Biochemist: The binder covers a patch of loops and strands on cyanobacterial urease accessory protein UreE.

The target is: MVVLTQYVEPGGFDGIPDGVLQLTADERRHVRRTYTTALGEAIKLELARGSVLQPDSFVTTAAQDFWVQIIAQPQPVLKVSSRDPLALLRAAYHLGNRHVALQISTDGLQLEPDPVLKHLLVEHLDMEVTEQIAPFEPDPGAYHSHSH

The starting minibinder is: PTEEDKKELLKIVIELGKKIAKLGLIGEREGFTEEIEEKILSHGREAHPYKKAIWKNFKLTEEEREFLRNFKVYVQLGMYEELAKLVEEGEKNL

A model of the two together, with the target as the first chain:
């Protein structure tokens, strides 16, 4: 079992990784877990508590002799948009107050599917909402919104 | 460590990628047998040290870096249609 204890930001490794691990946004929050690679290799993440794995980042051993690239796994998301930029900003504010993990971009918002939130966005906030399968990288602040 | 040496090693990687993509697409269409899966893994393990040697020993363009990184990702994740496109473009442009 390979134990991975060091985190390296995207672009910080000059080499070819030995393994690849595809993780959802929620899984990238949990940095002390065991995974099996696509090649059947058992790996154990033992990173510092509170770390969040960015897409295209790397994890490695203490000796830096085995490198695993983290890839965002495409997952179900709601894509939220509006022709009114101010309304979109206010929607992000309201979702943030509900501790919703959000990916925020110039094109709109993404969040994990939730029927209650979809209803709120469409019916009460007049947002355009579609369901898609896509990589999800919520804003880093969102990962620290839960105490559990 | 010459440009011609780099291009020759890249050709070896491209040819291994073509074999992997062909086997993977057959597997997706007709079903993955143990033989197909073992051949894919064998070709991938053969390609890995070549990719590492190219990265370590040669000056690389951004296109070459992306090719080698995407090759690893597509093989590891079983993204065979993406791999086929990658190696086709690599053969043309690299």
């Amino acid at each position: 079992m390979v134990v991975l204890t060091q985190y390296v930001e995207p672009g910080g490794f000059d080499g070819i990784p030995d393994g690849v691990l595809q993780l959802t946004a929620d899984e990238r929050r949990h940095v002390r877990r065991t995974y099996t690679t696509a090649l059947g290799e058992a790996i154990k993440l033992e990173l510092a508590r509170g770390s969040v794995l960015q897409p295209d980042s790397f994890v490695t051993t203490a000796a830096q002799d085995f490198w695993v690239q983290i890839i965002a796994q495409p997952q179900p998301v709601l894509k939220v948009s509006s022709r009114d930029p101010l309304a979109l900003l206010r929607a992000a504010y309201h979702l943030g107050n509900r501790h919703v993990a959000l990916q925020i971009s110039t094109d709109g918002l993404q969040l994990e599917p939730d029927p209650v939130l979809k209803h709120l966005l469409v019916e009460h906030l007049d947002m355009e909402v579609t369901e898609q399968i896509a990589p999800f990288e919520p804003d880093p602040g969102a990962y620290h919104s839960h105490s559990h | 460590p010459t440009e011609e040496d780099k291009k020759e090693l890249l050709k070896i990687v491209i040819e291994l990628g073509k074999k992997i993509a062909k086997l993977g697409l057959i597997g997706e269409r007709e079903g993955f047998t143990e033989e197909i899966e073992e051949k894919i893994l064998s070709h991938g393990r053969e390609a890995h040290p070549y990719k590492k040697a190219i990265w370590k020993n040669f000056k690389l363009t951004e296109e070459e870096r992306e090719f080698l990184r995407n090759f690893k990702v597509y093989v590891q994740l079983g993204m065979y249609e993406e791999l086929a496109k990658l190696v086709e473009e690599g053969e043309k442009n690299l």

Structural biologist: Its second and third helices face the target's D14–D18 loop, strand residues including V20 and Q22, and L39 in another loop. Nothing here is measured: the structures are computed, and every effect is judged by prediction. Each step modifies the template, the best design so far.

Biochemist: Binder K51, in helix 2, rests against target I16. Is K51V worth synthesizing for tighter binding?

Structural biologist: Likely yes; predicted binding improves, making this the template. Valine keeps the contact, and its uncharged side chain probably suits isoleucine better. Nearby, binder R45 gains a backbone hydrogen bond to target L39, while binder R69 trades backbone bonds for a salt bridge with target D14.

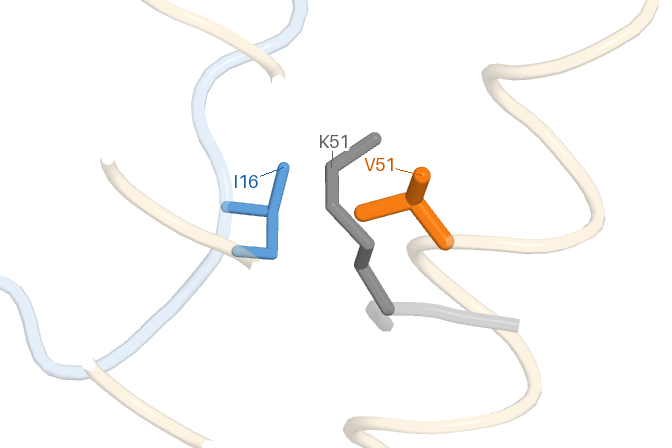
K51V beside target I16, with the old side chain gray, the new orange and target residues blue. Dashes in these pictures mark polar contacts in a single prediction; the text follows the consensus of the predictions, so the two can differ.

Biochemist: In helix 3, Q76 hydrogen-bonds to target V20's backbone, and L77 lies against target V20, Q22 and I71. Do Q76V and L77Y make a worse binder?

Structural biologist: Yes, far worse in the prediction, with no reliable placement. Valine cannot make that bond and tyrosine may crowd the strands; either could be responsible.

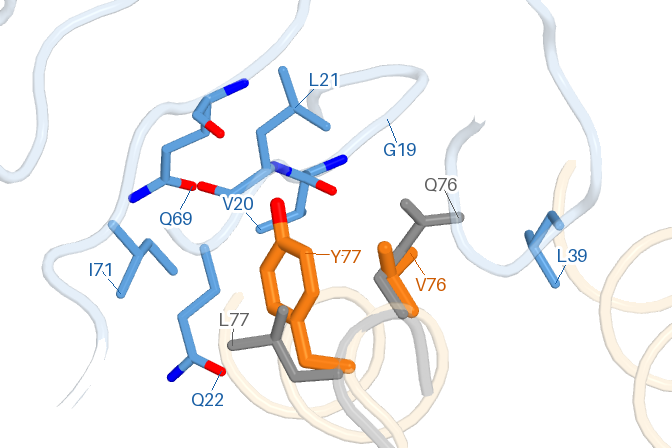
Q76V and L77Y overlaid on the template's pose, near target V20, Q22 and I71.

Biochemist: Binder L41 touches target L39, and binder W55 covers target D14, G15 and I16. Is the target held less tightly after L41W and W55L?

Structural biologist: Yes, much less tightly, the model predicts, and the pose is uncertain. Added bulk at 41 or lost ring surface at 55 might explain it.

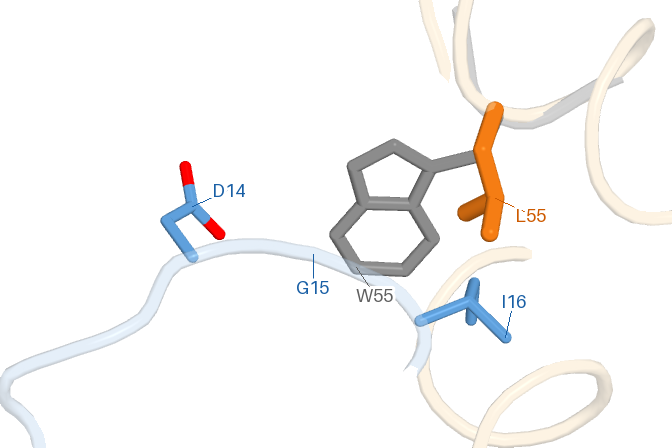
W55L overlaid on the template's pose, near target D14, G15 and I16.

Biochemist: Besides its hydrogen bond, Q76 contacts target G19, V20 and L39. Is Q76H worth making?

Structural biologist: No, predicted binding is far worse. Histidine keeps those contacts but loses the bond, suggesting that glutamine's flexible amide reaches backbone a ring cannot.

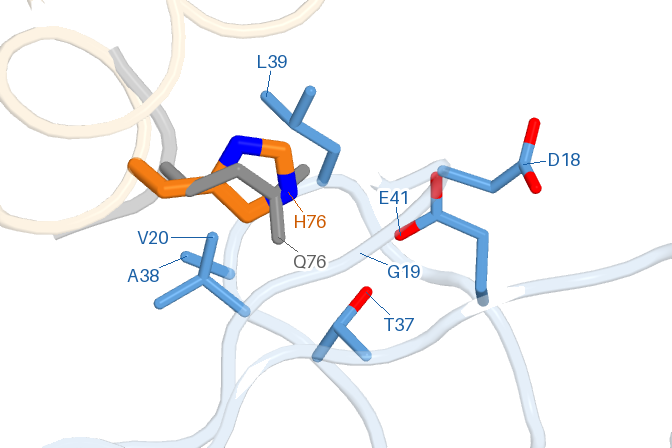
Q76H among target G19, V20 and L39.

Biochemist: Binder G44 grazes target L39, while binder K52 touches target I16 and pairs with target D18. Are G44Q and K52A worse than the template?

Structural biologist: Yes, far worse computationally, without a dependable pose. Alanine forfeits the salt bridge, though glutamine might also crowd glycine's space.

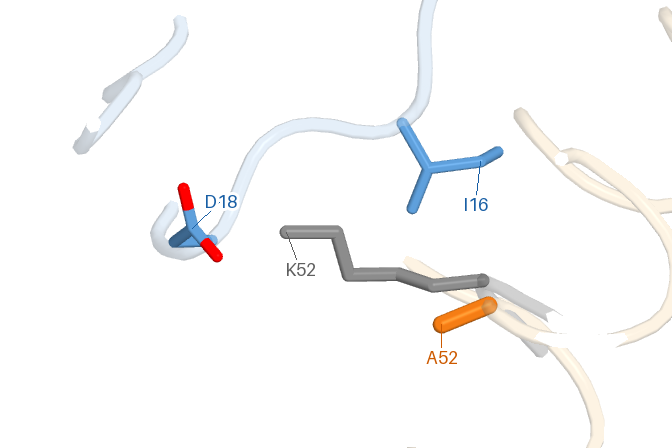
K52A near target I16 and D18.

Biochemist: Suppose G44Q accompanies R69D, replacing the arginine paired with target D14. Does the grip loosen?

Structural biologist: Yes, the predicted loss is large. Q44 merely brushes target A38 and L39, D69 brushes target I16, and binder K72 loses target D18. An acid probably repels this acidic loop, but G44Q may contribute.

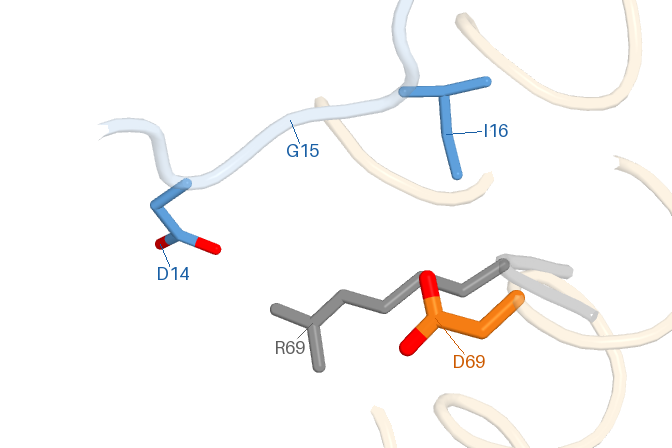
R69D beside target D14, G15 and I16.

Biochemist: Would L77K, replacing the leucine against target V20, Q22 and I71, merit synthesis?

Structural biologist: No, it is expected to bind far worse, and no convincing pose emerges. A charged tip probably suits this largely greasy patch poorly.

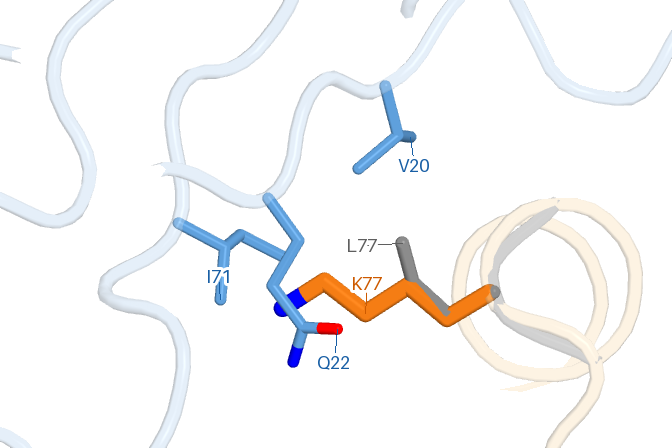
L77K overlaid on the template's pose, near target V20, Q22 and I71.

Biochemist: Do K52E, at the bridge to target D18, and L77Q, on that strand patch, make a poorer binder?

Structural biologist: Yes, much poorer by prediction, with the placement unresolved. Glutamate could repel the aspartate and glutamine weaken hydrophobic packing; their effects cannot be separated.

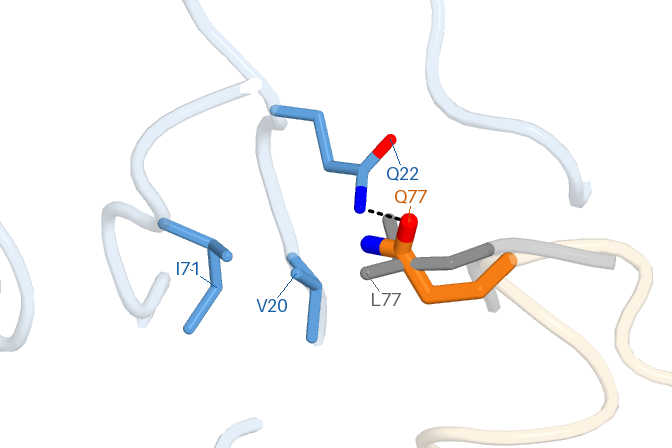
L77Q near target V20, Q22 and I71.

Biochemist: What about L77Q with W55N, replacing the ring over target D14 to I16? Is binding looser?

Structural biologist: Yes, far looser in the model, which finds no trustworthy arrangement. Both changes replace hydrophobic surface with amides, plausibly weakening both contacts.

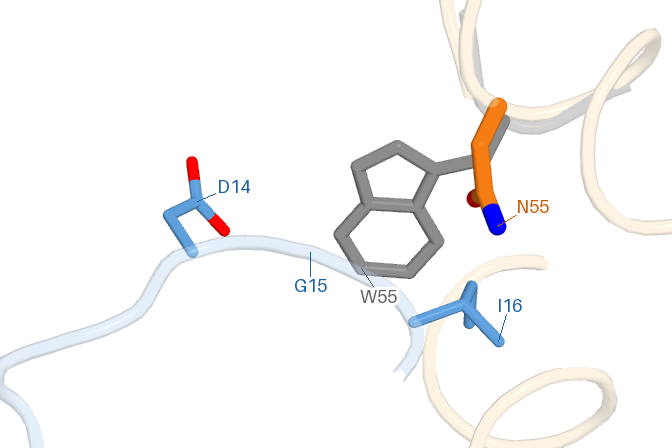
W55N overlaid on the template's pose, near target D14, G15 and I16.

Biochemist: Binder R45 bonds to target L39's backbone, and binder L68 skims target I16. Are R45K and L68Q worth synthesizing together?

Structural biologist: No, predicted binding falls sharply. Q68 still skims the isoleucine, but K45 loses the bond and binder Q76 leaves target G19. Arginine's reach may matter, although L68Q could disturb the binder's own packing.

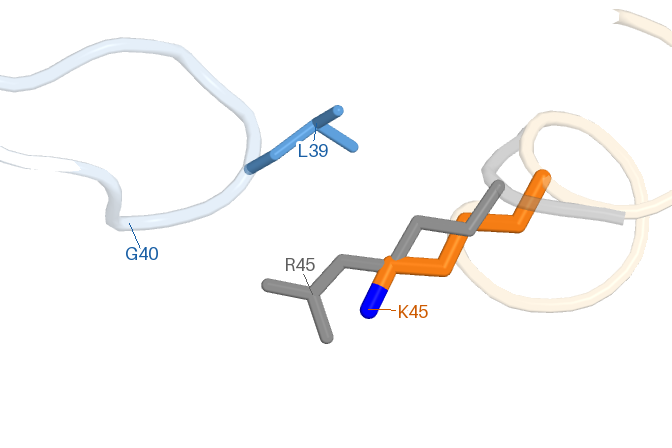
R45K near target L39 and G40.

Biochemist: Binder R65, in helix 3, forms a salt bridge with target D14. Is R65H worse?

Structural biologist: Yes, far worse, the model says. Histidine makes no lasting target contact, probably because it is shorter and mostly uncharged.

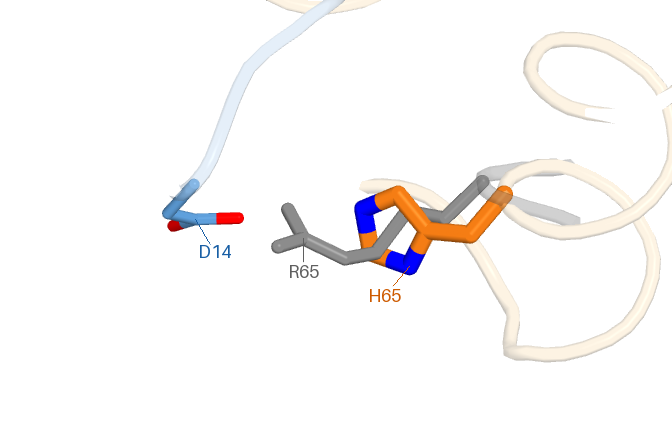
R65H near target D14.

Biochemist: R45I and Q76V replace the residues bonding to the backbone of target L39 and V20. Is the target bound less tightly?

Structural biologist: Yes, much less, as predicted, and the docking is uncertain. Neither new side chain can hydrogen-bond, a plausible but unseparated cause.

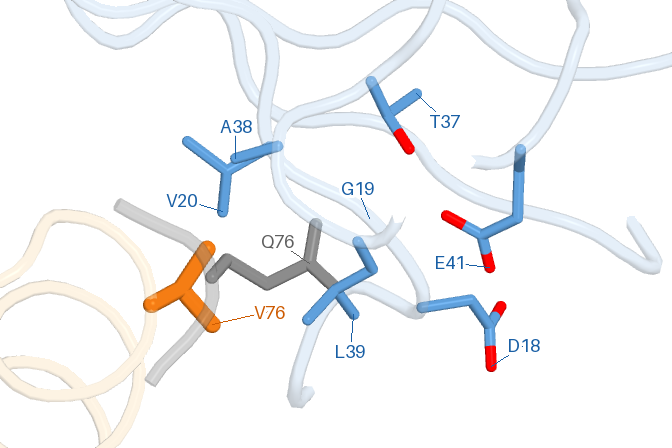
Q76V near target G19, V20 and L39.

Biochemist: R69 pairs with target D14; binder K72 lies along target I16 to D18, bonding to D18's backbone. Are R69K and K72A worth making?

Structural biologist: Likely yes; predicted binding is far better, and this becomes the template. K69 keeps the salt bridge and adds target G15, while A72 touches only target P17. Binder Q76 gains target A38 and a bond to P17's backbone, and binder H48 reaches target L39, though binder V73 loses target I71. Alanine may let the helix settle closer, but neither change is tested alone.

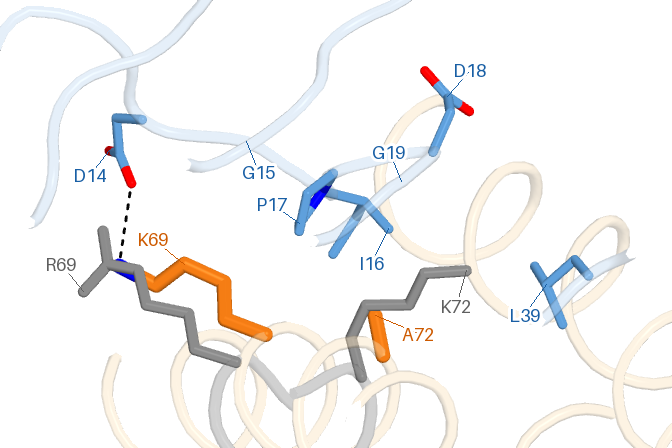
R69K and K72A along target D14 to G19.

Biochemist: H48, in helix 2, bonds to target D18 and touches L39, while W55 covers the target's loop. Do H48Q and W55F make a worse binder?

Structural biologist: No, predicted binding is about the same, so the template stays. Q48 bonds to target P17's backbone instead, as binder A72 and Q76 lose that proline. F55 preserves tryptophan's contacts, suggesting a smaller aromatic ring suffices.

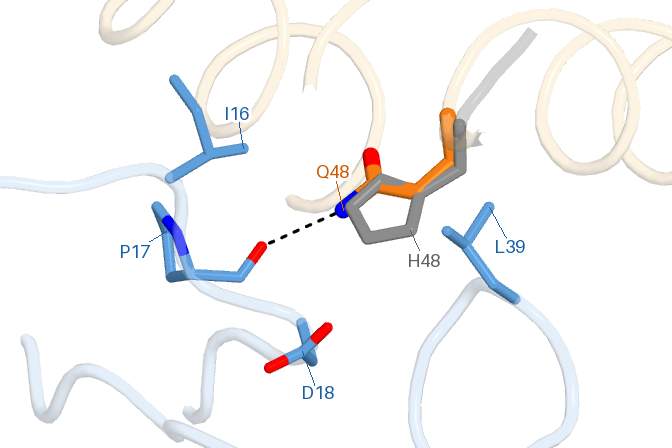
H48Q near target P17, D18 and L39.

Biochemist: Does R65K, at the salt bridge to target D14, loosen binding?

Structural biologist: No, it is predicted to be about equally tight, and is not kept. Lysine only grazes the aspartate. Nearby positive charge may be enough, which would fit histidine's result, though that was on an earlier template.

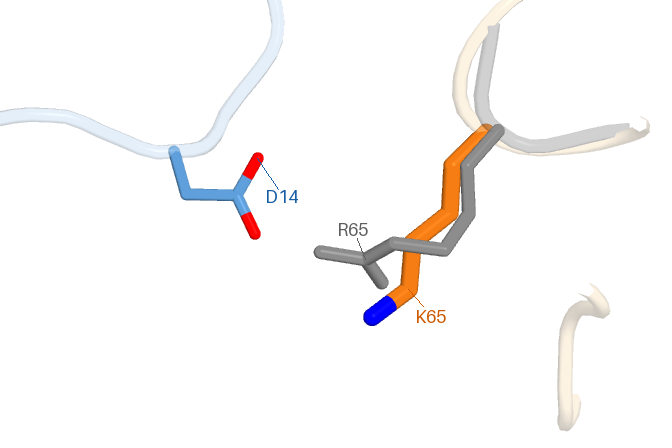
R65K near target D14.

Biochemist: H48Q again replaces the partner of target D18, now with A53S at a binder position lacking steady target contact. Worth synthesizing?

Structural biologist: Probably not; predicted binding looks unchanged, and the template stands. S53 makes no steady contact either. Q48 again bonds to target P17, and binder Q76 shifts its bond from target P17 to D18, perhaps compensating.

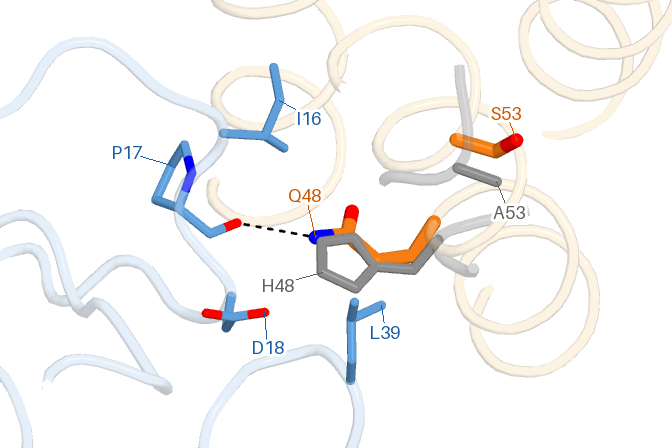
H48Q and A53S, with target I16, P17, D18 and L39.

Biochemist: Which design is best overall?

Structural biologist: The one carrying K51V, R69K and K72A, with a confidently modelled interface and far better predicted binding than the start: PTEEDKKELLKIVIELGKKIAKLGLIGEREGFTEEIEEKILSHGREAHPYVKAIWKNFKLTEEEREFLKNFAVYVQLGMYEELAKLVEEGEKNL

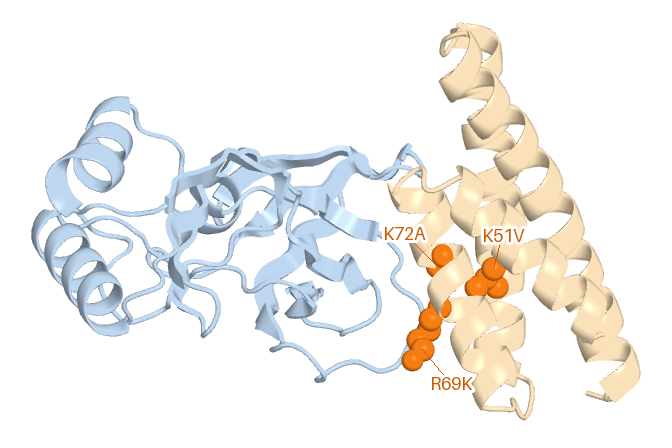
The final complex, with the target pale blue, the binder pale orange and changed side chains as orange spheres.

Biochemist: So what does this target want?

Structural biologist: The predictions favor positive charge at binder positions 65 and 69, facing target D14, and at 52, facing target D18. Against the nonpolar parts of that loop, they favor valine at 51, an aromatic ring at 55 and alanine at 72, the last introduced together with lysine at 69. Glutamine at 76 bonds to target backbone, leucine at 77 covers target V20, and binder L41, R45 and H48 meet target L39, with glutamine tolerated at 48.

Single changes argue against histidine at 65 or 76 and lysine at 77. Paired changes suggest, less firmly, avoiding acids at 52 or 69, added bulk at 41 or 44, nonaromatic residues at 55, and replacing the arginine at 45.